# Mutations in an antibody Fv modelled against Ycf35

Target, the cyanobacterial protein Ycf35 or one domain of it: MSHFTTVRLELKNRAVLKATLEQLGFTVALDAAVRGYKGETTRADLVVRRPGGYDIGFRRVGDHLEMVADFWGVGSSAERLLAPIRQRYARNVLIETAAAQGFTVESEQVGEAGEVRVVIARWA

Starting antibody Fv: VH: EVQLLESGGGLVQPGGSLRLSCAASGITFEDYDWLYWVRQAPGKGLEWIGSIVDDGGSKTYYADSAKGRFTISRDNSKNTLYLQMNSLRAEDTAVYYCARFLIEDYEEYWLWGQGTLVTVSS VL: DIQMTQSPSSLSASVGDRVTITCQASESVDYYELAWYQQKPGKAPKLLIYRNSNLASGVPSRFSGSGSGTDFTLTISSLQPEDFATYYCQQYDGFTLSWLTFGGGTKVEIK

Computed backbone of the complex, before any changes:
Amino acid sequence: MSHFTTVRLELKNRAVLKATLEQLGFTVALDAAVRGYKGETTRADLVVRRPGGYDIGFRRVGDHLEMVADFWGVGSSAERLLAPIRQRYARNVLIETAAAQGFTVESEQVGEAGEVRVVIARWA
Amino acid sequence: EVQLLESGGGLVQPGGSLRLSCAASGITFEDYDWLYWVRQAPGKGLEWIGSIVDDGGSKTYYADSAKGRFTISRDNSKNTLYLQMNSLRAEDTAVYYCARFLIEDYEEYWLWGQGTLVTVSS
Amino acid sequence: DIQMTQSPSSLSASVGDRVTITCQASESVDYYELAWYQQKPGKAPKLLIYRNSNLASGVPSRFSGSGSGTDFTLTISSLQPEDFATYYCQQYDGFTLSWLTFGGGTKVEIK
Repeated sequence: MSHFTTVRLELKNRAVLKATLEQLGFTVALDAAVRGYKGETTRADLVVRRPGGYDIGFRRVGDHLEMVADFWGVGSSAERLLAPIRQRYARNVLIETAAAQGFTVESEQVGEAGEVRVVIARWA
Repeated sequence: EVQLLESGGGLVQPGGSLRLSCAASGITFEDYDWLYWVRQAPGKGLEWIGSIVDDGGSKTYYADSAKGRFTISRDNSKNTLYLQMNSLRAEDTAVYYCARFLIEDYEEYWLWGQGTLVTVSS
Repeated sequence: DIQMTQSPSSLSASVGDRVTITCQASESVDYYELAWYQQKPGKAPKLLIYRNSNLASGVPSRFSGSGSGTDFTLTISSLQPEDFATYYCQQYDGFTLSWLTFGGGTKVEIK
């Protein structure tokens, strides 16, 4: 009986997700085992390594990503973890899109509902 | 018995170097184990110095007081954690502890060594 | 960096007293956690409480931790002779544990 739970994500870009996780201070392994309860493991594309085990994995399933973990061992809900990940991810997508079009970032802010606004300038 | 044992402490002059070791017994250091150095100056509180985790290569984290002067490394095949201290100053005088974090059956545990004294004095 | 303000720096108490020690963090992030340690002279620290309020294995139930956000409390419900020691709070990132930040300590002395 597995203690792993999966959560479907709306996030699609693994490279942006990896950068997001690293910017939040996580240690990320690629194509690795997610450690769980009493040596149980599952495979994921990105694995957030945690001291003592109970890693957090992210893997592609069809056209979306999913998060997989033993959240009891992690000591946090998926929603608690995902809020800062989603916020940083959204910022990173905006910045990559702007950079590809020749813009630079002048400022950014986060609204009360968690939305991210990034001010860009083309002439930089 | 599971044990961490620090060694390599002693008297050193300002500007000198010293290498501390922390050997594990009864338990093995593996990839993705997080290991820590914490020091305590005489009569003072605890101060985190740095941390290390292996993940295909070592990733290290340092307190501001250690950056640029101290280097943490490890050798899992020898079950040993190291602290290389360079450009030592009088304020580095302290007992140096190594520590390891564990989770077993969803409970958190810390293993601490006994400490090794480093004295930096003319 | 997180700064931890621990108070009081010392206190005197009698066996049987209820003792309360506080710790305040400079910032709050959802996945930061707080631990409490006991240390006796010449010994390594001993974990008492982890993740704000969980009692570590083998620690007497007279110890309890409470609080969240930036404000945390260690309580000893009925002080025993073996409890005269220095106590430290420690904030850590509960997911990464890449850094640790200790409070300045509270020395509990016999009255």

The site combined a loop running from Arg49 to Tyr54, a patch around Phe26 and Thr27, and helical residues including Trp72, Gly73, Arg80 and Leu81. Antibody residues carry a VH or VL label, all others belong to the target, and numbering is sequential along each chain. Each round was compared with the parent sequence, the best design up to that point. All structures and binding effects were predicted and may be mistaken.

## Round 1: leucine in place of VL Asp30, phenylalanine in place of VL Leu97

Predicted binding was about unchanged. In CDR-L1, the aspartate's backbone had hydrogen-bonded to Arg80, whereas leucine only grazed Arg80 and Ala83. In CDR-L3, phenylalanine rested on Pro51 as leucine had, suggesting room for different nonpolar groups there. The starting sequence remained the parent.

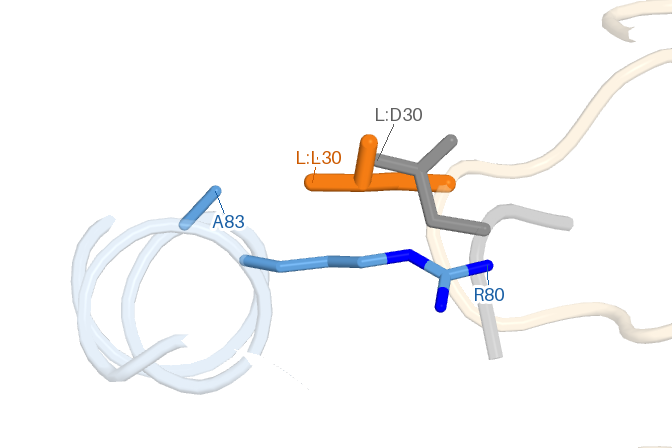
Leucine in place of VL Asp30 near Arg80 and Ala83, with the old side chain gray, the new one orange and target residues blue. Each close-up shows one of several predicted models, with close polar atoms joined by dashes; the text counts only contacts that most of the models share.

## Round 2: tyrosine in place of VH Trp34, aspartate in place of VL Glu33

The pair was computed to be strongly unfavorable and was discarded. No reliable pose emerged. The CDR-H1 tryptophan had covered Thr27 and Pro51, and the CDR-L1 glutamate had formed a salt bridge with Arg80. A smaller ring or a shorter acid could each have fallen short of its partners.

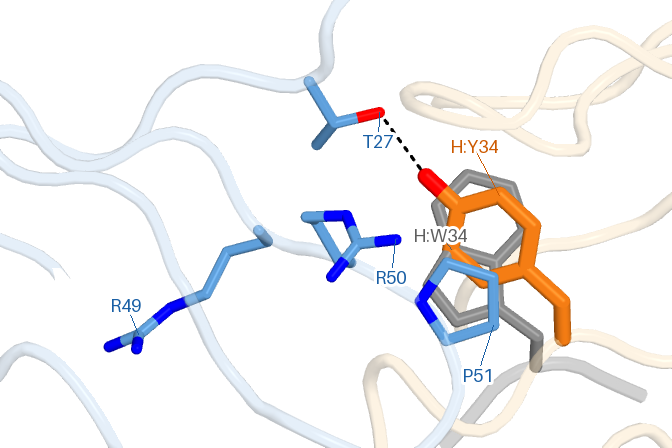
Tyrosine in place of VH Trp34, with Thr27, Arg49, Arg50 and Pro51.

## Round 3: leucine in place of VH Tyr106, valine in place of VL Leu97

This variant underperformed in silico and was dropped. The CDR-H3 tyrosine had hydrogen-bonded to His3 and Asp70 while lying against Tyr37, Tyr54, Trp72 and Gly73. Leucine, lacking both ring and hydroxyl, kept only Trp72 and Gly73, and the pose shifted. Valine still reached Pro51, making the tyrosine's loss the likelier cause.

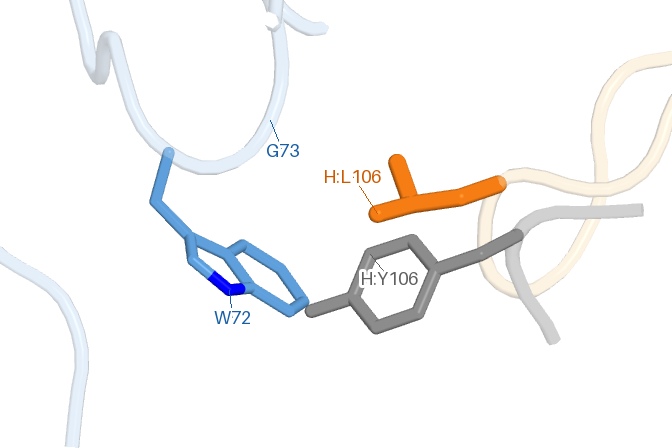
Leucine in place of VH Tyr106 near Trp72 and Gly73, with the old binder overlaid on the new pose.

## Round 4: phenylalanine in place of VH Ile103, arginine in place of VH Tyr106

Predicted binding was weaker, so the parent stood. The isoleucine, also in CDR-H3, had sat against Gly52 and Tyr54. The variant's pose was too uncertain to assign contacts, though a flexible, charged arginine was plausibly a poor substitute for tyrosine among aromatic neighbors.

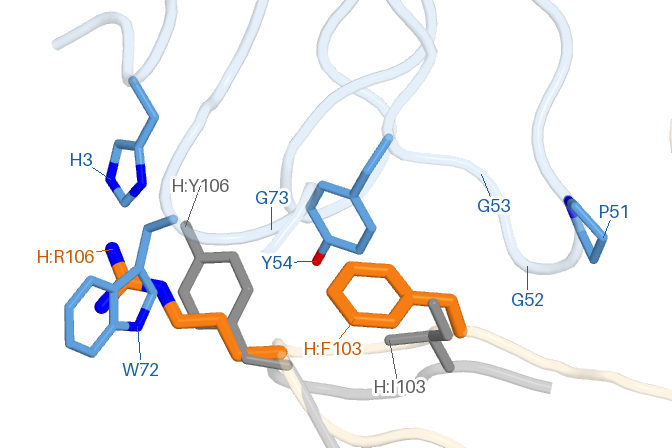
Phenylalanine in place of VH Ile103 and arginine in place of VH Tyr106, overlaid on the earlier pose near His3, Tyr54 and Trp72.

## Round 5: histidine in place of VH Ile103, tryptophan in place of VL Thr96

By the model, this variant was far less likely to bind, and it was set aside. It had no dependable placement. Histidine made the side chain facing Gly52 and Tyr54 more polar, while tryptophan added bulk where the CDR-L3 threonine had met Phe26. Either could have been responsible.

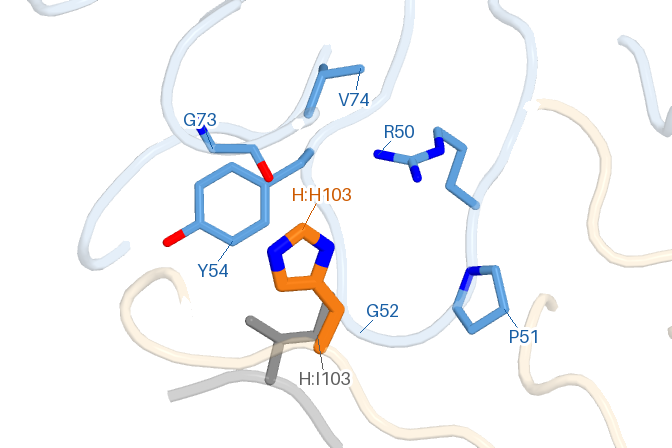
Histidine in place of VH Ile103, with Pro51, Gly52 and Tyr54.

## Round 6: leucine in place of VH Phe101, alanine in place of VL Gly94

The pair was computed to be roughly neutral and was not adopted. Leucine in CDR-H3 preserved the contact with Pro51, which apparently did not require an aromatic ring. Alanine in CDR-L3 retained glycine's backbone hydrogen bond to Arg50.

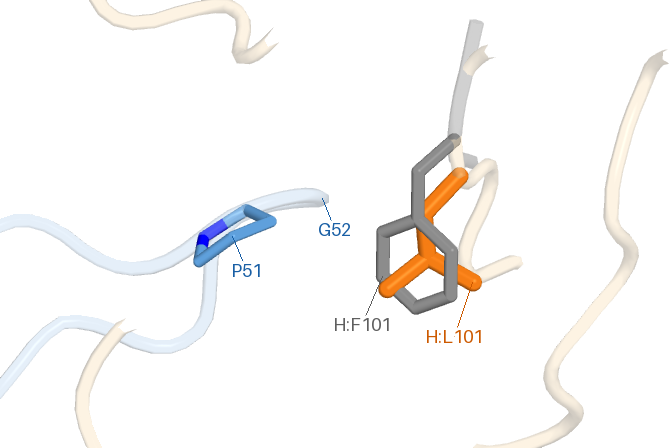
Leucine in place of VH Phe101, with Pro51 and Gly52.

## Round 7: leucine in place of VH Phe101, aspartate in place of VL Glu33

These mutations were expected to hurt badly and were rejected. No trustworthy pose was found. Since the leucine had been tolerated in round 6, suspicion fell on the aspartate, shared with round 2. It kept the charge but, one methylene shorter, may have lacked the reach for a salt bridge.

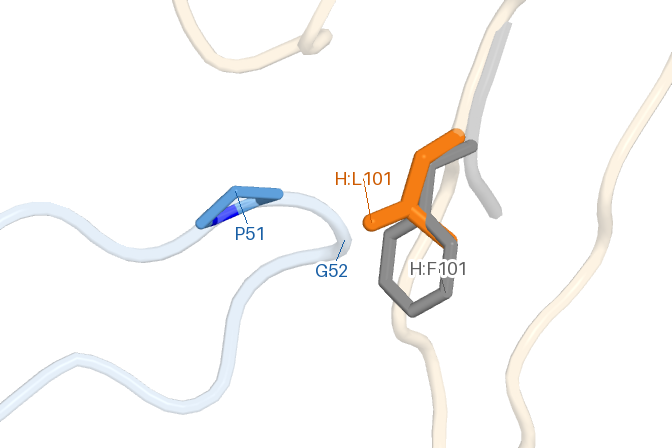
Leucine in place of VH Phe101, overlaid on the earlier pose beside Pro51 and Gly52.

## Round 8: aspartate in place of VH Trp34, aspartate in place of VL Tyr32

Predicted binding was much weaker, and neither mutation was kept. The complex could not be modelled with confidence. The CDR-L1 tyrosine had only brushed Arg80, so the larger loss was probably the tryptophan's broad face against Thr27 and Pro51, which a small acid could hardly replace.

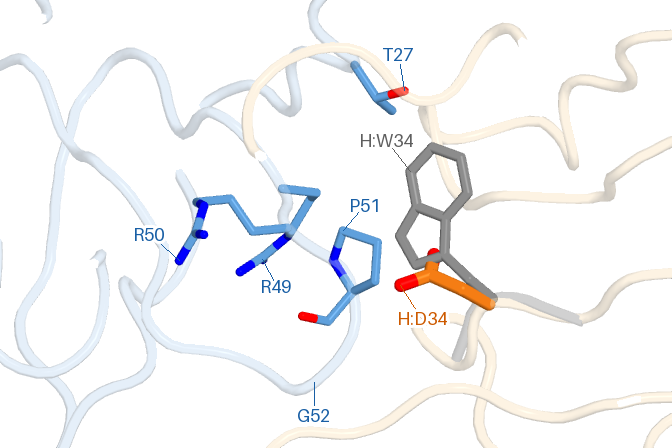
Aspartate in place of VH Trp34, overlaid on the earlier pose near Thr27, Arg49 and Pro51.

## Round 9: valine in place of VH Phe101, glutamate in place of VH Ile103

The variant underperformed severely in silico, leaving the parent unchanged. Its pose was unresolved. Valine may have been too short to reach Pro51, and glutamate brought a charge where a nonpolar group had met Gly52 and Tyr54.

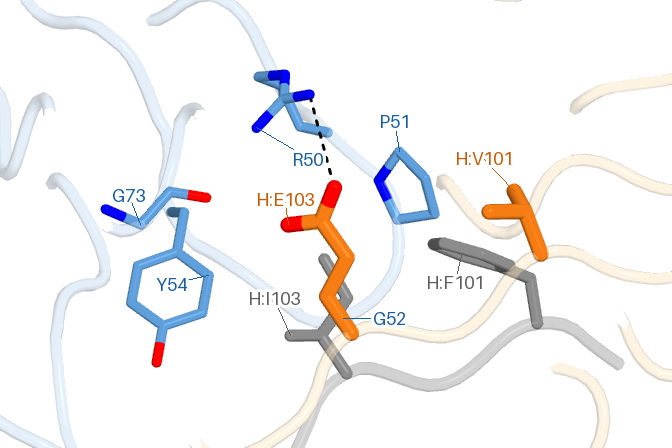
Valine in place of VH Phe101 and glutamate in place of VH Ile103, with Pro51, Gly52 and Tyr54.

## Round 10: serine in place of VH Phe101, aspartate in place of VL Phe95

This pair was computed to be highly unfavorable and was abandoned. No convincing pose formed. The VH ring had covered Pro51, and the VL ring, in CDR-L3, had nestled against Phe26, Ser76 and Leu81. Small polar replacements presumably gave up hydrophobic packing in both places.

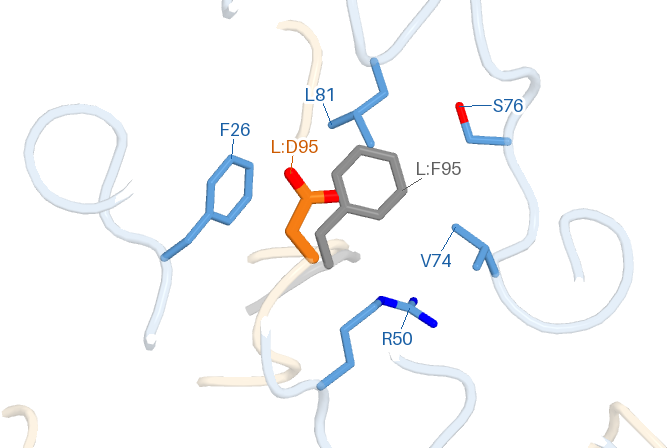
Aspartate in place of VL Phe95, overlaid on the earlier pose near Phe26, Arg50 and Leu81.

## Round 11: tyrosine in place of VH Ile103, isoleucine in place of VL Phe95

Predicted binding was stronger, and this variant became the parent sequence. The tyrosine lay on Gly73 instead of Gly52 and Tyr54. The isoleucine preserved the packing on Phe26 and Leu81 and the backbone bond to Arg50, exchanging Ser76 for Ser77. Nearby, VL Tyr31 gained Phe26 and Leu81, and VL Asp30 gained Pro84. This broader packing may have helped, but neither mutation was tested alone.

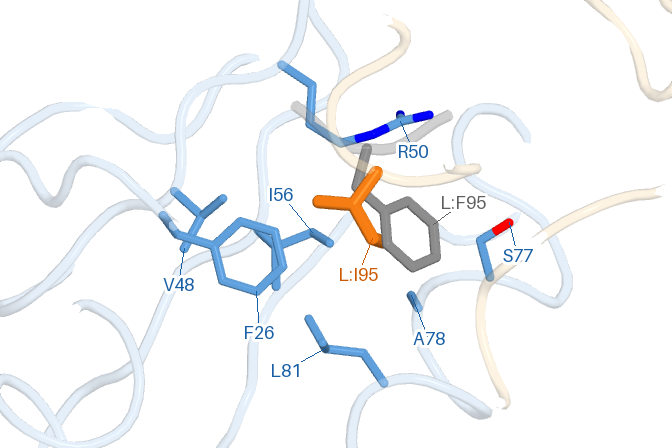
Isoleucine in place of VL Phe95, with Phe26, Arg50, Ser77 and Leu81.

## Round 12: lysine in place of VH Val53, asparagine in place of VL Gly94

The model rated this variant much less likely to bind, and it was not retained. Its placement was unreliable. The CDR-H2 valine had only skimmed Pro51, and lysine there added positive charge near an arginine-rich loop. Asparagine might have crowded the backbone bond to Arg50 that glycine and alanine both allowed.

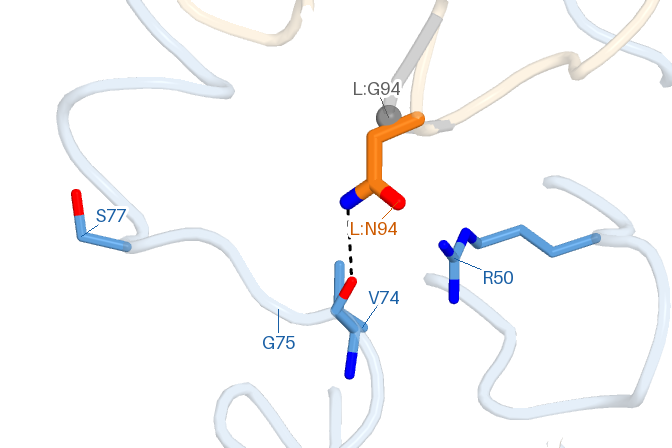
Asparagine in place of VL Gly94, with Arg50, Val74, Gly75 and Ser77.

## Round 13: glycine in place of VH Asp105, phenylalanine in place of VL Ile95

The pair outperformed the parent in silico and replaced it. The CDR-H3 aspartate had touched and hydrogen-bonded to Trp72, whereas glycine bonded to Tyr54 through its backbone. VH Tyr103 moved from Gly73 to Gly52, and VH Tyr106 added packing on His3, perhaps because glycine let the loop settle differently. The restored phenylalanine again met Phe26, Ser76 and Leu81, while VL Asp30 lost Pro84 and VL Tyr31 lost Phe26.

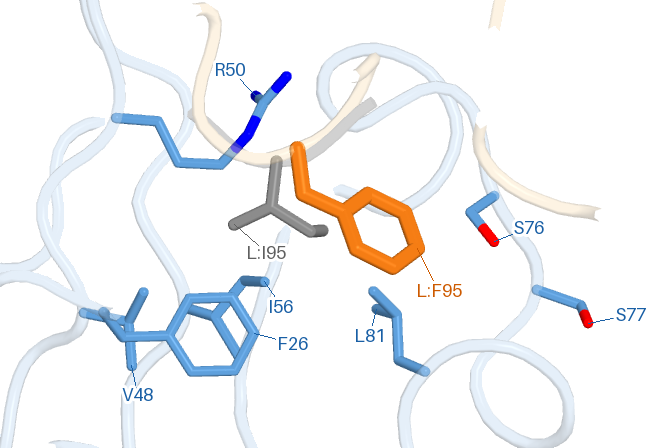
Phenylalanine in place of VL Ile95, with Phe26, Arg50, Ser76 and Leu81.

## Round 14: leucine in place of VH Phe101, alanine in place of VL Leu97

These mutations were expected to help, and both were carried forward. Each smaller side chain still touched Pro51. VL Thr96 gained Gly25, while VL Phe95 lost its backbone bond to Arg50. Less bulk around the proline may have eased the fit, though the contacts did not clearly explain the gain.

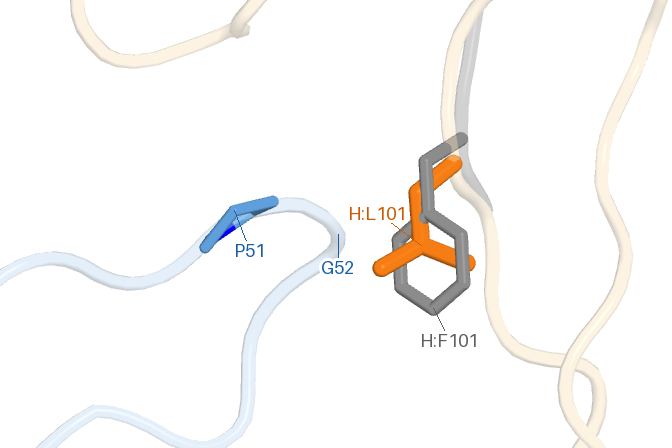
Leucine in place of VH Phe101, beside Pro51 and Gly52.

## Round 15: methionine in place of VH Tyr103, isoleucine in place of VH Tyr106

Predicted binding was far weaker, so both tyrosines stayed. Methionine met Pro51 rather than Gly52 and Tyr54. Isoleucine lost the hydrogen bonds to His3 and Asp70 and made only glancing contact with Trp72, Gly73 and Gly75. VH Trp34 also came away from Thr27, Arg49 and Arg50. As in round 3, an aliphatic side chain seemed unable to do the work of VH Tyr106.

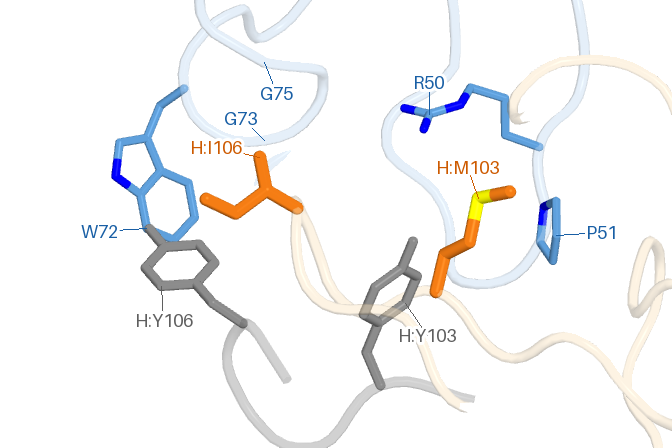
Methionine in place of VH Tyr103 and isoleucine in place of VH Tyr106 near Pro51, Trp72 and Gly73, with the old binder overlaid on the new pose.

## Round 16: serine in place of VH Asp54, phenylalanine in place of VL Tyr31

The variant performed about level in silico, and the parent was kept. Neither residue at the CDR-H2 position had a lasting target contact. Phenylalanine settled against Phe26, Leu81 and Pro84, where tyrosine had merely grazed Pro84. Losses elsewhere may have offset this: VH Trp34 left Thr27 and Arg49, and VH Tyr32 traded Thr27 for Arg35.

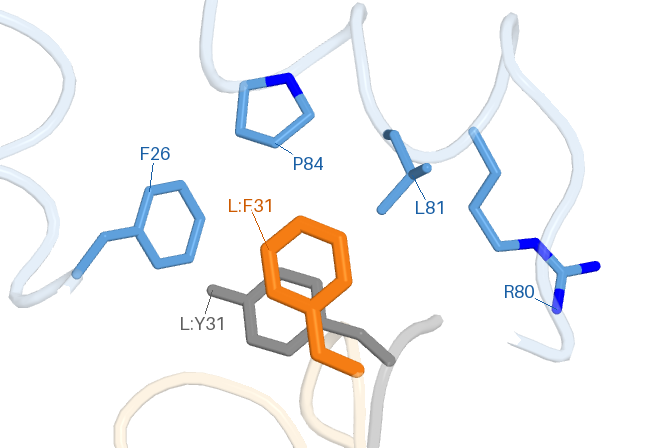
Phenylalanine in place of VL Tyr31, with Phe26, Arg80, Leu81 and Pro84.

## The final design

The best design overall came from round 14: VH: EVQLLESGGGLVQPGGSLRLSCAASGITFEDYDWLYWVRQAPGKGLEWIGSIVDDGGSKTYYADSAKGRFTISRDNSKNTLYLQMNSLRAEDTAVYYCARLLYEGYEEYWLWGQGTLVTVSS VL: DIQMTQSPSSLSASVGDRVTITCQASESVDYYELAWYQQKPGKAPKLLIYRNSNLASGVPSRFSGSGSGTDFTLTISSLQPEDFATYYCQQYDGFTASWLTFGGGTKVEIK

It differed from the start by VH Leu101, VH Tyr103, VH Gly105 and VL Ala97. Its predicted binding was far stronger, and its interface was modelled with confidence.

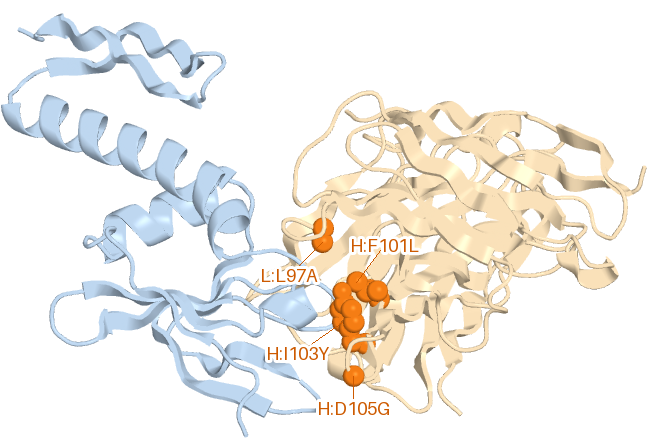
The final complex, with the target pale blue, the binder pale orange and side chains that differ from the start as orange spheres.

## What the predictions favored

The predictions favored nonpolar cover for Pro51, supplied by VH Trp34, VH Leu101 and VL Ala97. They favored tyrosine at VH 106, with a ring to pack among Tyr37, Tyr54 and Trp72 and a hydroxyl available to His3 and Asp70. Nearby, VH Tyr103 lay on Gly52 and Tyr54, and VH Gly105 offered its backbone to Tyr54. The Phe26 and Leu81 patch suited a hydrophobic residue at VL 95, either phenylalanine or isoleucine.

On the polar side, glycine or alanine at VL 94 allowed a backbone bond to Arg50. Glutamate was preferred at VL 33, where it paired with Arg80 at the start and Arg50 at the end. VL Arg51 hydrogen-bonded to the backbone of Gly73 and Val74, despite sitting near the like-charged Arg50.

The predictions argued against replacing VH Tyr106 or VH Trp34, shortening VL Glu33, and putting charged or small polar groups at VH 101, VH 103 or VL 95. Because every mutation came in a pair, these preferences for individual positions remained inferences.